Mutating a nanobody against UPF0235 protein KA112_00265

The target is the bacterial UPF0235 protein KA112_00265.

Target sequence: MMLLIVHLTPKASANKIEGWTLNAEGQKVLRVRVTAVPENGKANEALIKLLSKTFHLAKSKIVLIRGETSRIKHFKVDADLTKIIQTTLKE

Starting nanobody, numbered sequentially rather than by an antibody scheme: QVQLQESGGGLVQAGGSLRLSCAASGSISSFSSMGWYRQAPGKQRELVAVIAGGNTYYADSVKGRFTISRDNAKNTVYLQMDSLRPEDTAVYYCNAEDRRRPGKDYWGQGTQVTVSS

Predicted complex (target, then binder):
């Protein structure tokens, strides 16, 4: 079980996982873009779909726990995403 | 506006238990999440537990010892802390996210928990 922090940019030109950055607290944040409109339900759904597809995880393993209406989102994820990202994405 | 009031902190011996409560005041339609954070001296504030709808999350350091619960009718969140350790010593803050105001969080004033060995 891992906490995943995402900075989501909605209404973007493409669905894309851009890589990791650090926030002011030194925590890793995954930057993600989705084409879906910024209405909370649609962008959140597109984000979960993209994460599910990219990391090969069932959507039920990706649970939003904070940031329903915020660009900064916290997910409970039943996987070690750090290693998965290193093997599936260029940083 | 919304105020969060924590209670239940105090001094306890290692192995003991405490139950924290956080009551929201004012007009509250719906929070998307409520949770507990803590900050020990010289450390950054860290997430302890969150409840969002029917889902919960716990930091690894407290999993199996702490339990978060929510009374939706009272807009109150609880943190049951069992098997307390000296490293749990911190100020515990209640947090709530306002579903109606994107990016808006409310924070309590904090309650001190001190665990003696």
């Amino acid at each position: 079980m891992m906490l995943l922090i995402v900075h989501l940019t909605p209404k973007a030109s493409a669905n894309k996982i851009e890589g990791w950055t650090l926030n002011a607290e030194g925590q890793k944040v995954l930057r993600v873009r989705v084409t879906a409109v910024p209405e909370n339900g649609k962008a959140n759904e597109a984000l979960i779909k993209l994460l599910s597809k990219t990391f090969h995880l069932a959507k039920s393993k990706i649970v939003l726990i904070r940031g329903e209406t915020s660009r900064i989102k916290h997910f409970k994820v039943d996987a070690d995403l750090t290693k998965i990202i290193q093997t599936t994405l260029k940083e | 506006q919304v105020q969060l009031q924590e209670s239940g902190g105090g001094l306890v011996q290692a192995g003991g238990s405490l139950r924290l409560s956080c009551a929201a005041s004012g007009s509250i339609s719906s929070f998307s999440s409520m949770g507990w954070y803590r900050q020990a001296p010289g450390k950054q504030r860290e997430l302890v537990a969150v409840i969002a709808g029917g889902n919960t999350y716990y930091a690894d350091s407290v999993k199996g010892r702490f339990t978060i619960s929510r009374d939706n009718a009272k807009n109150t969140v609880y943190l049951q802390m069992d098997s307390l350790r000296p490293e749990d010593t911190a100020v515990y803050y209640c947090n709530a996210e306002d579903r109606r105001r994107p990016g808006k969080d409310y924070w309590g004033q904090g309650t001190q928990v001190t665990v003696s060995s």

All structures and binding outcomes here are computed predictions, not experimental measurements.

Round 1 makes the mutation E97Q in CDR3, which ranks far worse than the starting design. The binder's Glu97 lies against target Arg66, forms a salt bridge with it and hydrogen bonds to the backbone of target Gly67. The variant cannot be placed reliably on the target. Glutamine has nearly the same shape, so the missing charge is the likely cause.

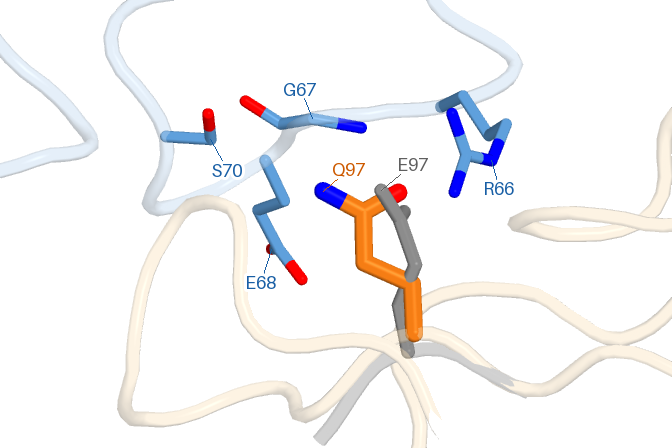
E97Q overlaid on the earlier pose near target Arg66, Gly67 and Glu68, with the old side chain gray, the new one orange and target residues blue. Here and below, any dashes link polar atoms that lie close in one sampled model; the description keeps to bonds found in a majority of the models.

In round 2, G103L in CDR3 gives a much poorer predicted binder. The binder's Gly103 only grazes target Thr69 and Ser70, and with leucine there is no dependable model of the complex. The loop may need glycine's flexibility or lack room for a side chain.

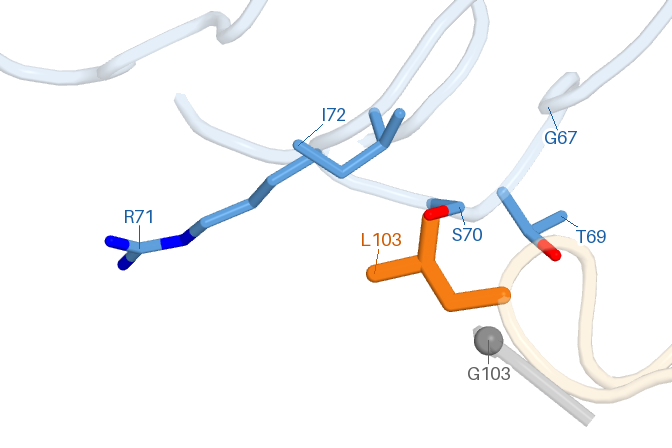
G103L overlaid on the earlier pose near target Thr69 and Ser70.

Round 3 tries E97Y, and it underperforms badly in silico. A bulky, neutral ring replaces the carboxylate that pairs with target Arg66, and the binding mode becomes uncertain. Charge may again be involved, possibly along with crowding.

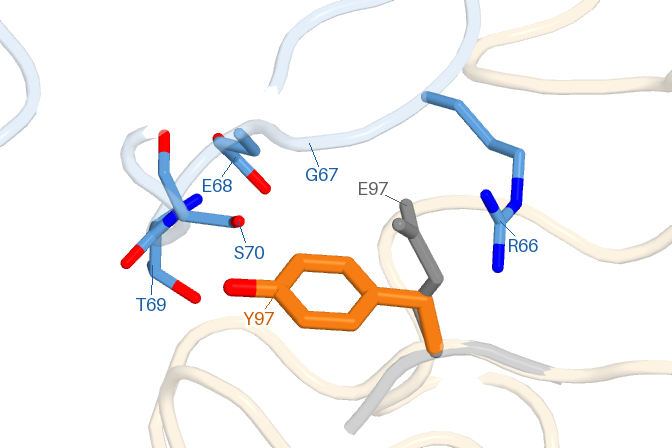
E97Y overlaid on the earlier pose near target Arg66, Gly67 and Glu68.

Round 4 combines S33R in CDR1, T56I in CDR2 and D105T in CDR3, a set predicted to be strongly deleterious. In the current lead, Ser33 skims target Ile65 and Arg66, Thr56 makes a backbone hydrogen bond with target Lys76, and Asp105 forms a salt bridge with Arg66. No trustworthy arrangement emerges for the variant. Adding a positive charge and removing a negative one near an arginine could both be costly, but their effects cannot be separated.

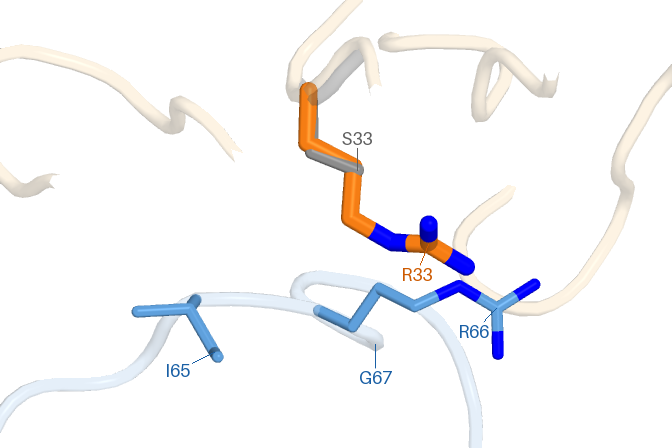
S33R overlaid on the earlier pose near target Ile65, Arg66 and Gly67.

T56W, E97D and R99G, tested together in round 5, rank far worse. The binder's Arg99, in CDR3, normally rests against target Glu68 and forms a salt bridge with it, which glycine cannot do. Aspartate keeps the charge at 97 but shortens its reach, and tryptophan adds bulk at 56. The complex is unresolved, and no single mutation can be blamed.

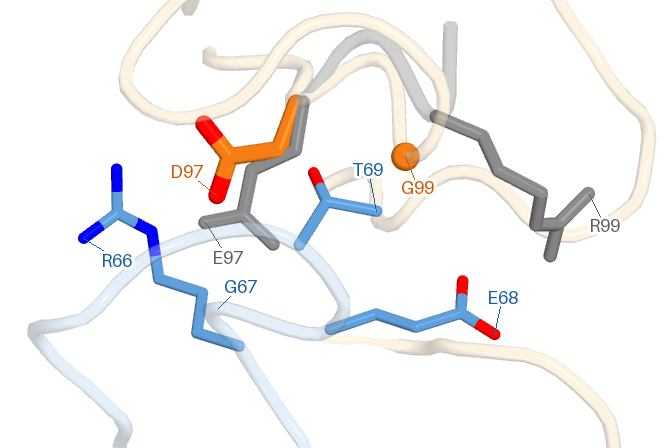
E97D and R99G overlaid on the earlier pose near target Arg66 and Glu68.

Round 6 introduces Y57G in CDR2, which is expected to hurt greatly. The binder's Tyr57 covers target Leu3, Ile65 and Lys76, a patch with plenty of nonpolar surface if the lysine's hydrocarbon stem is included. Glycine has nothing to cover it with, which probably explains why the model finds no convincing fit.

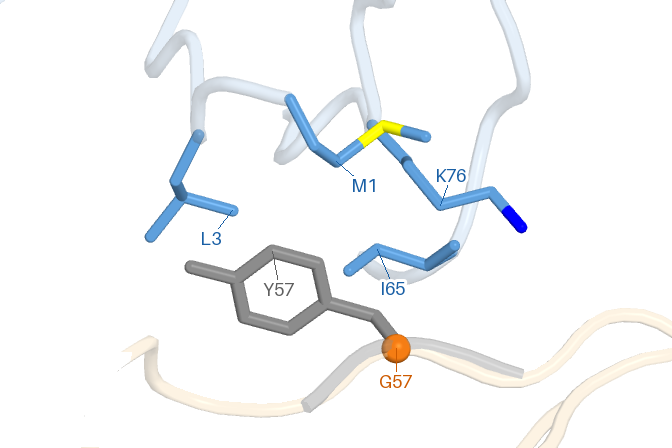
Y57G overlaid on the earlier pose near target Leu3, Ile65 and Lys76.

With Y57D, round 7 yields a far poorer predicted binder. Aspartate could in principle pair with target Lys76, but it is short and poorly suited to target Leu3 and Ile65. The placement is again unreliable, suggesting that a complementary charge cannot replace the ring.

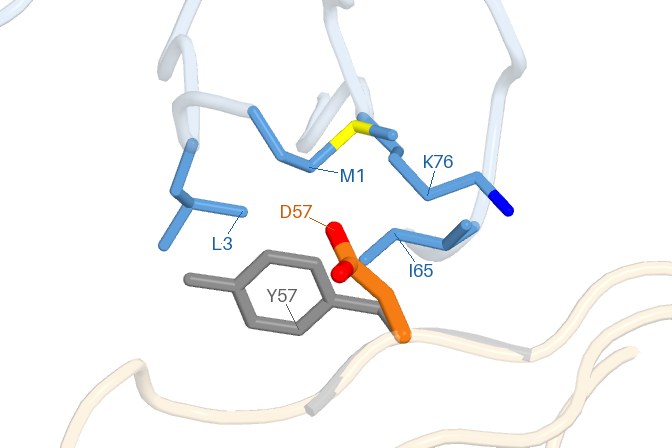
Y57D overlaid on the earlier pose near target Leu3, Ile65 and Lys76.

Round 8 tests V50F in CDR2, and the variant ranks much worse. The binder's Val50 sits against Ile65 on a target strand. Phenylalanine is also hydrophobic, yet it leaves the binding mode undefined, perhaps because it is too large for the space.

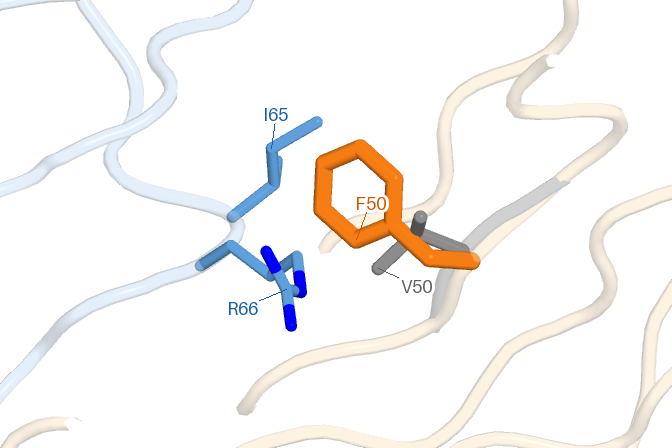
V50F overlaid on the earlier pose near target Ile65 and Arg66.

S32M in CDR1, the mutation of round 9, is predicted to be strongly deleterious. The binder's small, polar Ser32 touches Glu68 in a target loop. A longer, nonpolar methionine may fit poorly beside that acid, though there is no reliable structure to confirm this.

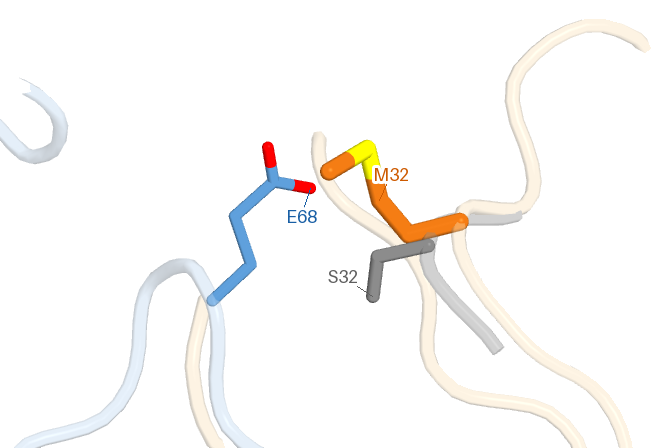
S32M overlaid on the earlier pose near target Glu68.

Round 10 brings together Y57S, E97N and D105Y, which underperform by a wide margin in silico. The binder gives up the ring over target Leu3, Ile65 and Lys76, along with both acids that pair with target Arg66. The model cannot settle on a complex, and any of these losses could contribute.

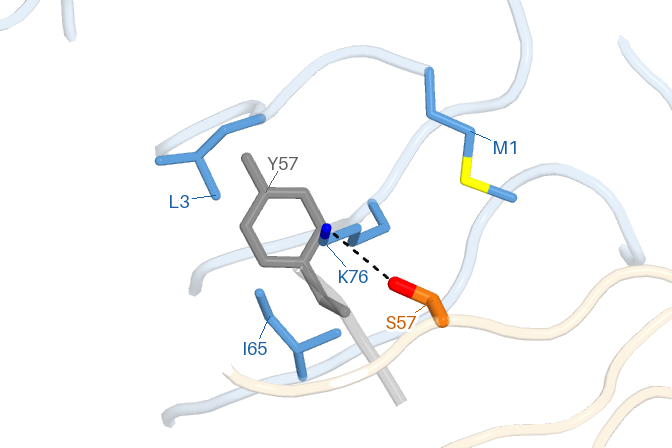
Y57S near target Leu3, Ile65 and Lys76.

In round 11, E97N alone ranks far worse. Asparagine is neutral and shorter than glutamate, so it cannot form the salt bridge to target Arg66 and may not reach the backbone of target Gly67. The fit is again uncertain, and this mutation is enough to account for a drop like that in round 10.

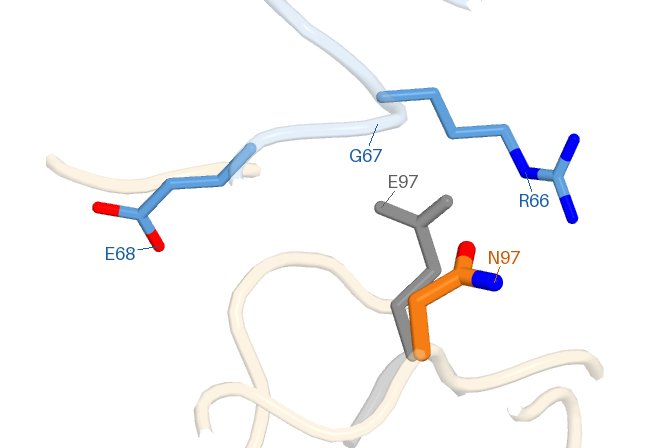
E97N overlaid on the earlier pose near target Arg66 and Gly67.

Round 12 makes D105I, which is expected to hurt substantially. Isoleucine offers neither charge nor a side-chain hydrogen bond in place of the binder's salt bridge to target Arg66, and no credible complex results. A polar partner for the arginine seems to matter here.

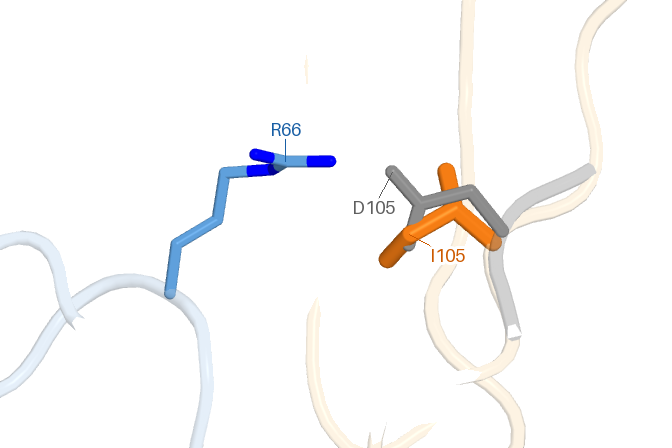
D105I overlaid on the earlier pose near target Arg66.

N95E in CDR3, tried in round 13, is predicted to be about neutral. The binder's Asn95 makes only marginal contact with target Arg66, whereas glutamate forms a salt bridge with it. A further acid may add little when the binder's Glu97 and Asp105 already engage that arginine. The mutation is not kept.

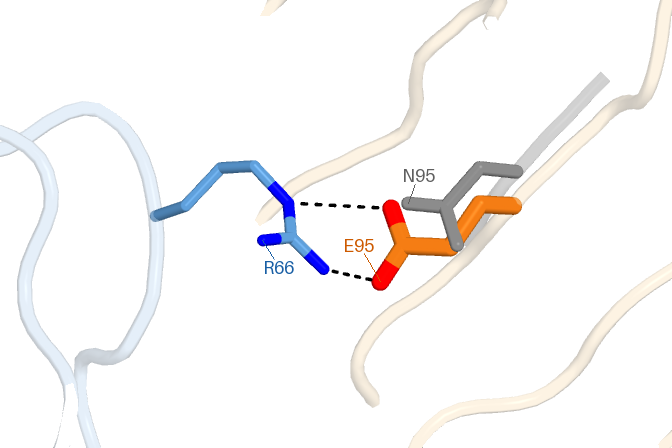
N95E near target Arg66.

Round 14 combines T56K, N95T and D98N, giving a much poorer predicted binder. In the current lead, Thr56 has its backbone hydrogen bond with target Lys76, while Asn95 and Asp98 of CDR3 just brush target Arg66 and Thr69, respectively. The variant has no well-defined placement. Its more positive charge may suit this arginine- and lysine-bearing surface poorly, but the individual effects are unknown.

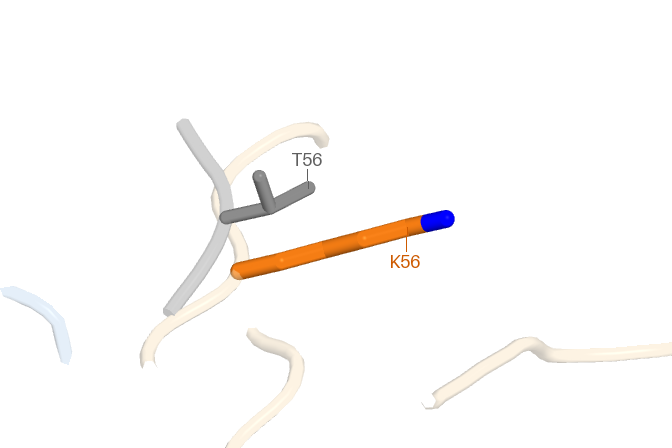
T56K, with no target residue close enough to be drawn.

Round 15 tests Y57W, which outperforms the starting design in silico. Tryptophan contacts the same target residues as tyrosine: Leu3, Ile65 and Lys76. Its larger ring system probably covers them more fully, consistent with the poor showing of glycine and aspartate here. This variant becomes the current lead.

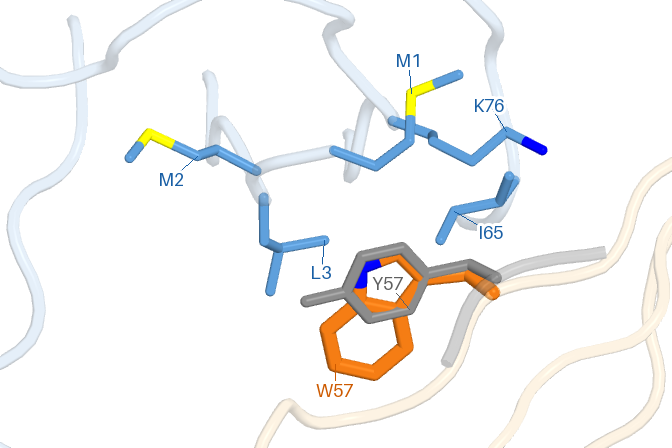
Y57W near target Leu3, Ile65 and Lys76.

Round 16 adds V50S and A52L in CDR2 together with D105Q, and the combination ranks better than the current lead. Val50's contacts with target Ile65 and Arg66 give way to a hydrogen bond from serine to the Ile65 backbone. Leucine at 52 keeps alanine's contact with Ile65 and also reaches target Leu64. Gln105 holds Arg66 by a hydrogen bond instead of a salt bridge, so charge appears dispensable at 105 in this setting. Elsewhere, the binder's Arg99 stops nestling against target Glu68, and its Pro102 leaves target Thr69. All three mutations are carried forward, though none can be credited individually.

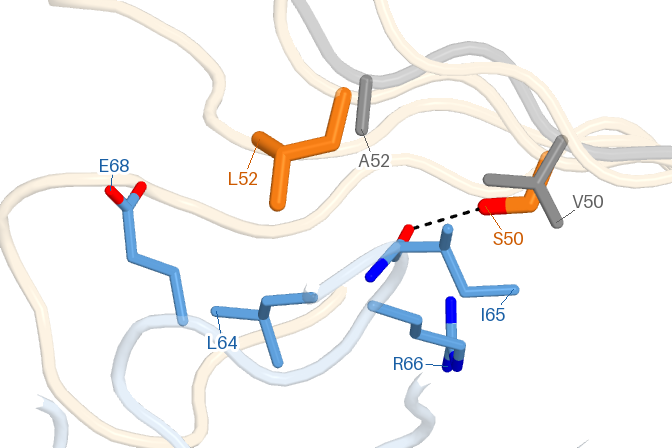
A52L and V50S near target Leu64, Ile65 and Arg66.

D98N, on its own in round 17, is predicted to be deleterious. Binder residue 98 makes a backbone hydrogen bond with target Thr69 both before and after. The neighboring Glu97, however, gains contact with target Gly67 and loses its salt bridge to target Arg66. The effect may therefore be indirect, through the shape or charge of CDR3. Asp98 stays.

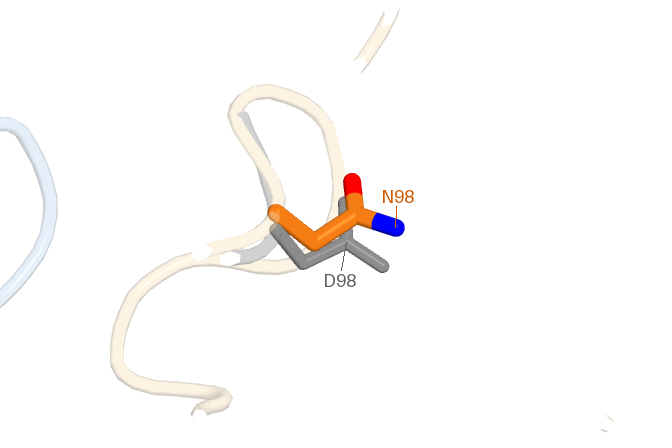
D98N, with no target residue close enough to be drawn.

Round 18 tries L52I, which ranks far worse than the current lead. Isoleucine retains leucine's contacts with target Leu64 and Ile65 and adds one with target Glu68, so the contacts do not explain the drop. Branching closer to the backbone may be awkward at this position.

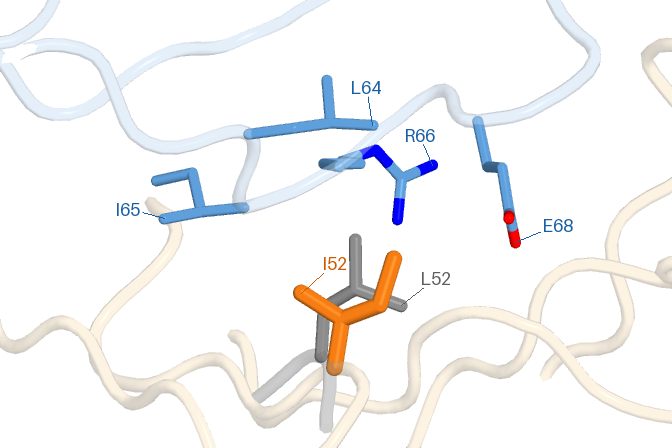
L52I near target Leu64, Ile65 and Glu68.

In round 19, S50N gives a better predicted binder. Asparagine lies against target Ile65 in place of serine's hydrogen bond to that residue's backbone. The binder's Ser33 now makes a hydrogen bond to the Ile65 backbone, framework Leu47 gains contact with Ile65, and Arg99 gains a backbone hydrogen bond with target Thr69. Meanwhile, the binder's Tyr37, Leu52 and Asn55 no longer lie against target Arg66, Ile65 and Val63, respectively. The benefit may come from this wider resettling as much as from asparagine itself. The mutation is kept.

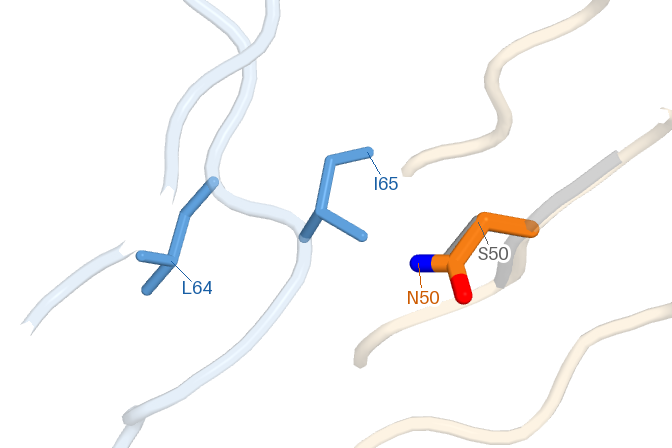
S50N near target Leu64 and Ile65, with the old binder overlaid on the new pose.

The best design overall carries V50N, A52L, Y57W and D105Q. It ranks far better than the starting nanobody, and its predicted interface has moderate confidence.

Final sequence: QVQLQESGGGLVQAGGSLRLSCAASGSISSFSSMGWYRQAPGKQRELVANILGGNTWYADSVKGRFTISRDNAKNTVYLQMDSLRPEDTAVYYCNAEDRRRPGKQYWGQGTQVTVSS

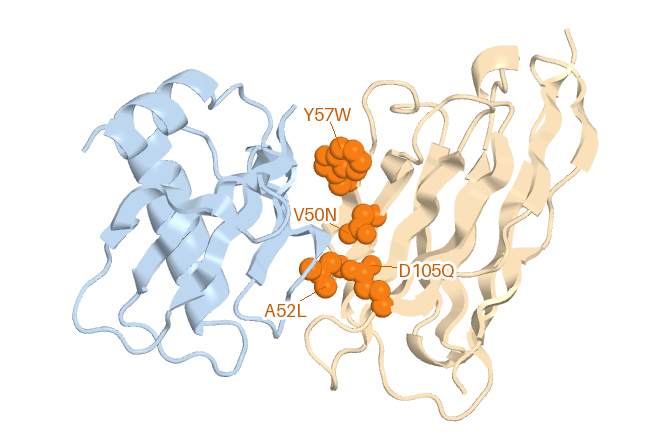
The whole final complex, with the target pale blue, the binder pale orange and side chains that differ from the start as orange spheres.

On this target, the predictions favor a binder that covers the strand from Val63 to Arg66 and meets the following loop with polar groups. They favor a large aromatic at binder position 57, where tryptophan ends up against target Met1, Val63, Ile65 and Lys76. Around target Ile65, they favor a modestly sized residue such as asparagine at 50, supported by the binder's Ser33 and Leu47. At 52 they prefer leucine, which contacts target Leu64 and Glu68, to isoleucine.

In CDR3, they favor glutamate at 97, which contacts target Arg66 and hydrogen bonds to the Gly67 backbone. Every design that replaces it ranks far worse, although the final model no longer shows its salt bridge. The binder's Arg99 pairs with target Glu68, and its Pro102 rests on target Thr69 and Ser70, but neither is tested alone. The models also favor keeping the binder's Ser32, Asp98 and Gly103, with aspartate or glutamine at 105.

The choices expected to hurt are small or acidic residues at binder position 57, neutral ones at 97, bulky ones at 32, 50 or 103, and isoleucine at 52 or 105. An extra acid at 95, facing target Arg66, brings no predicted gain.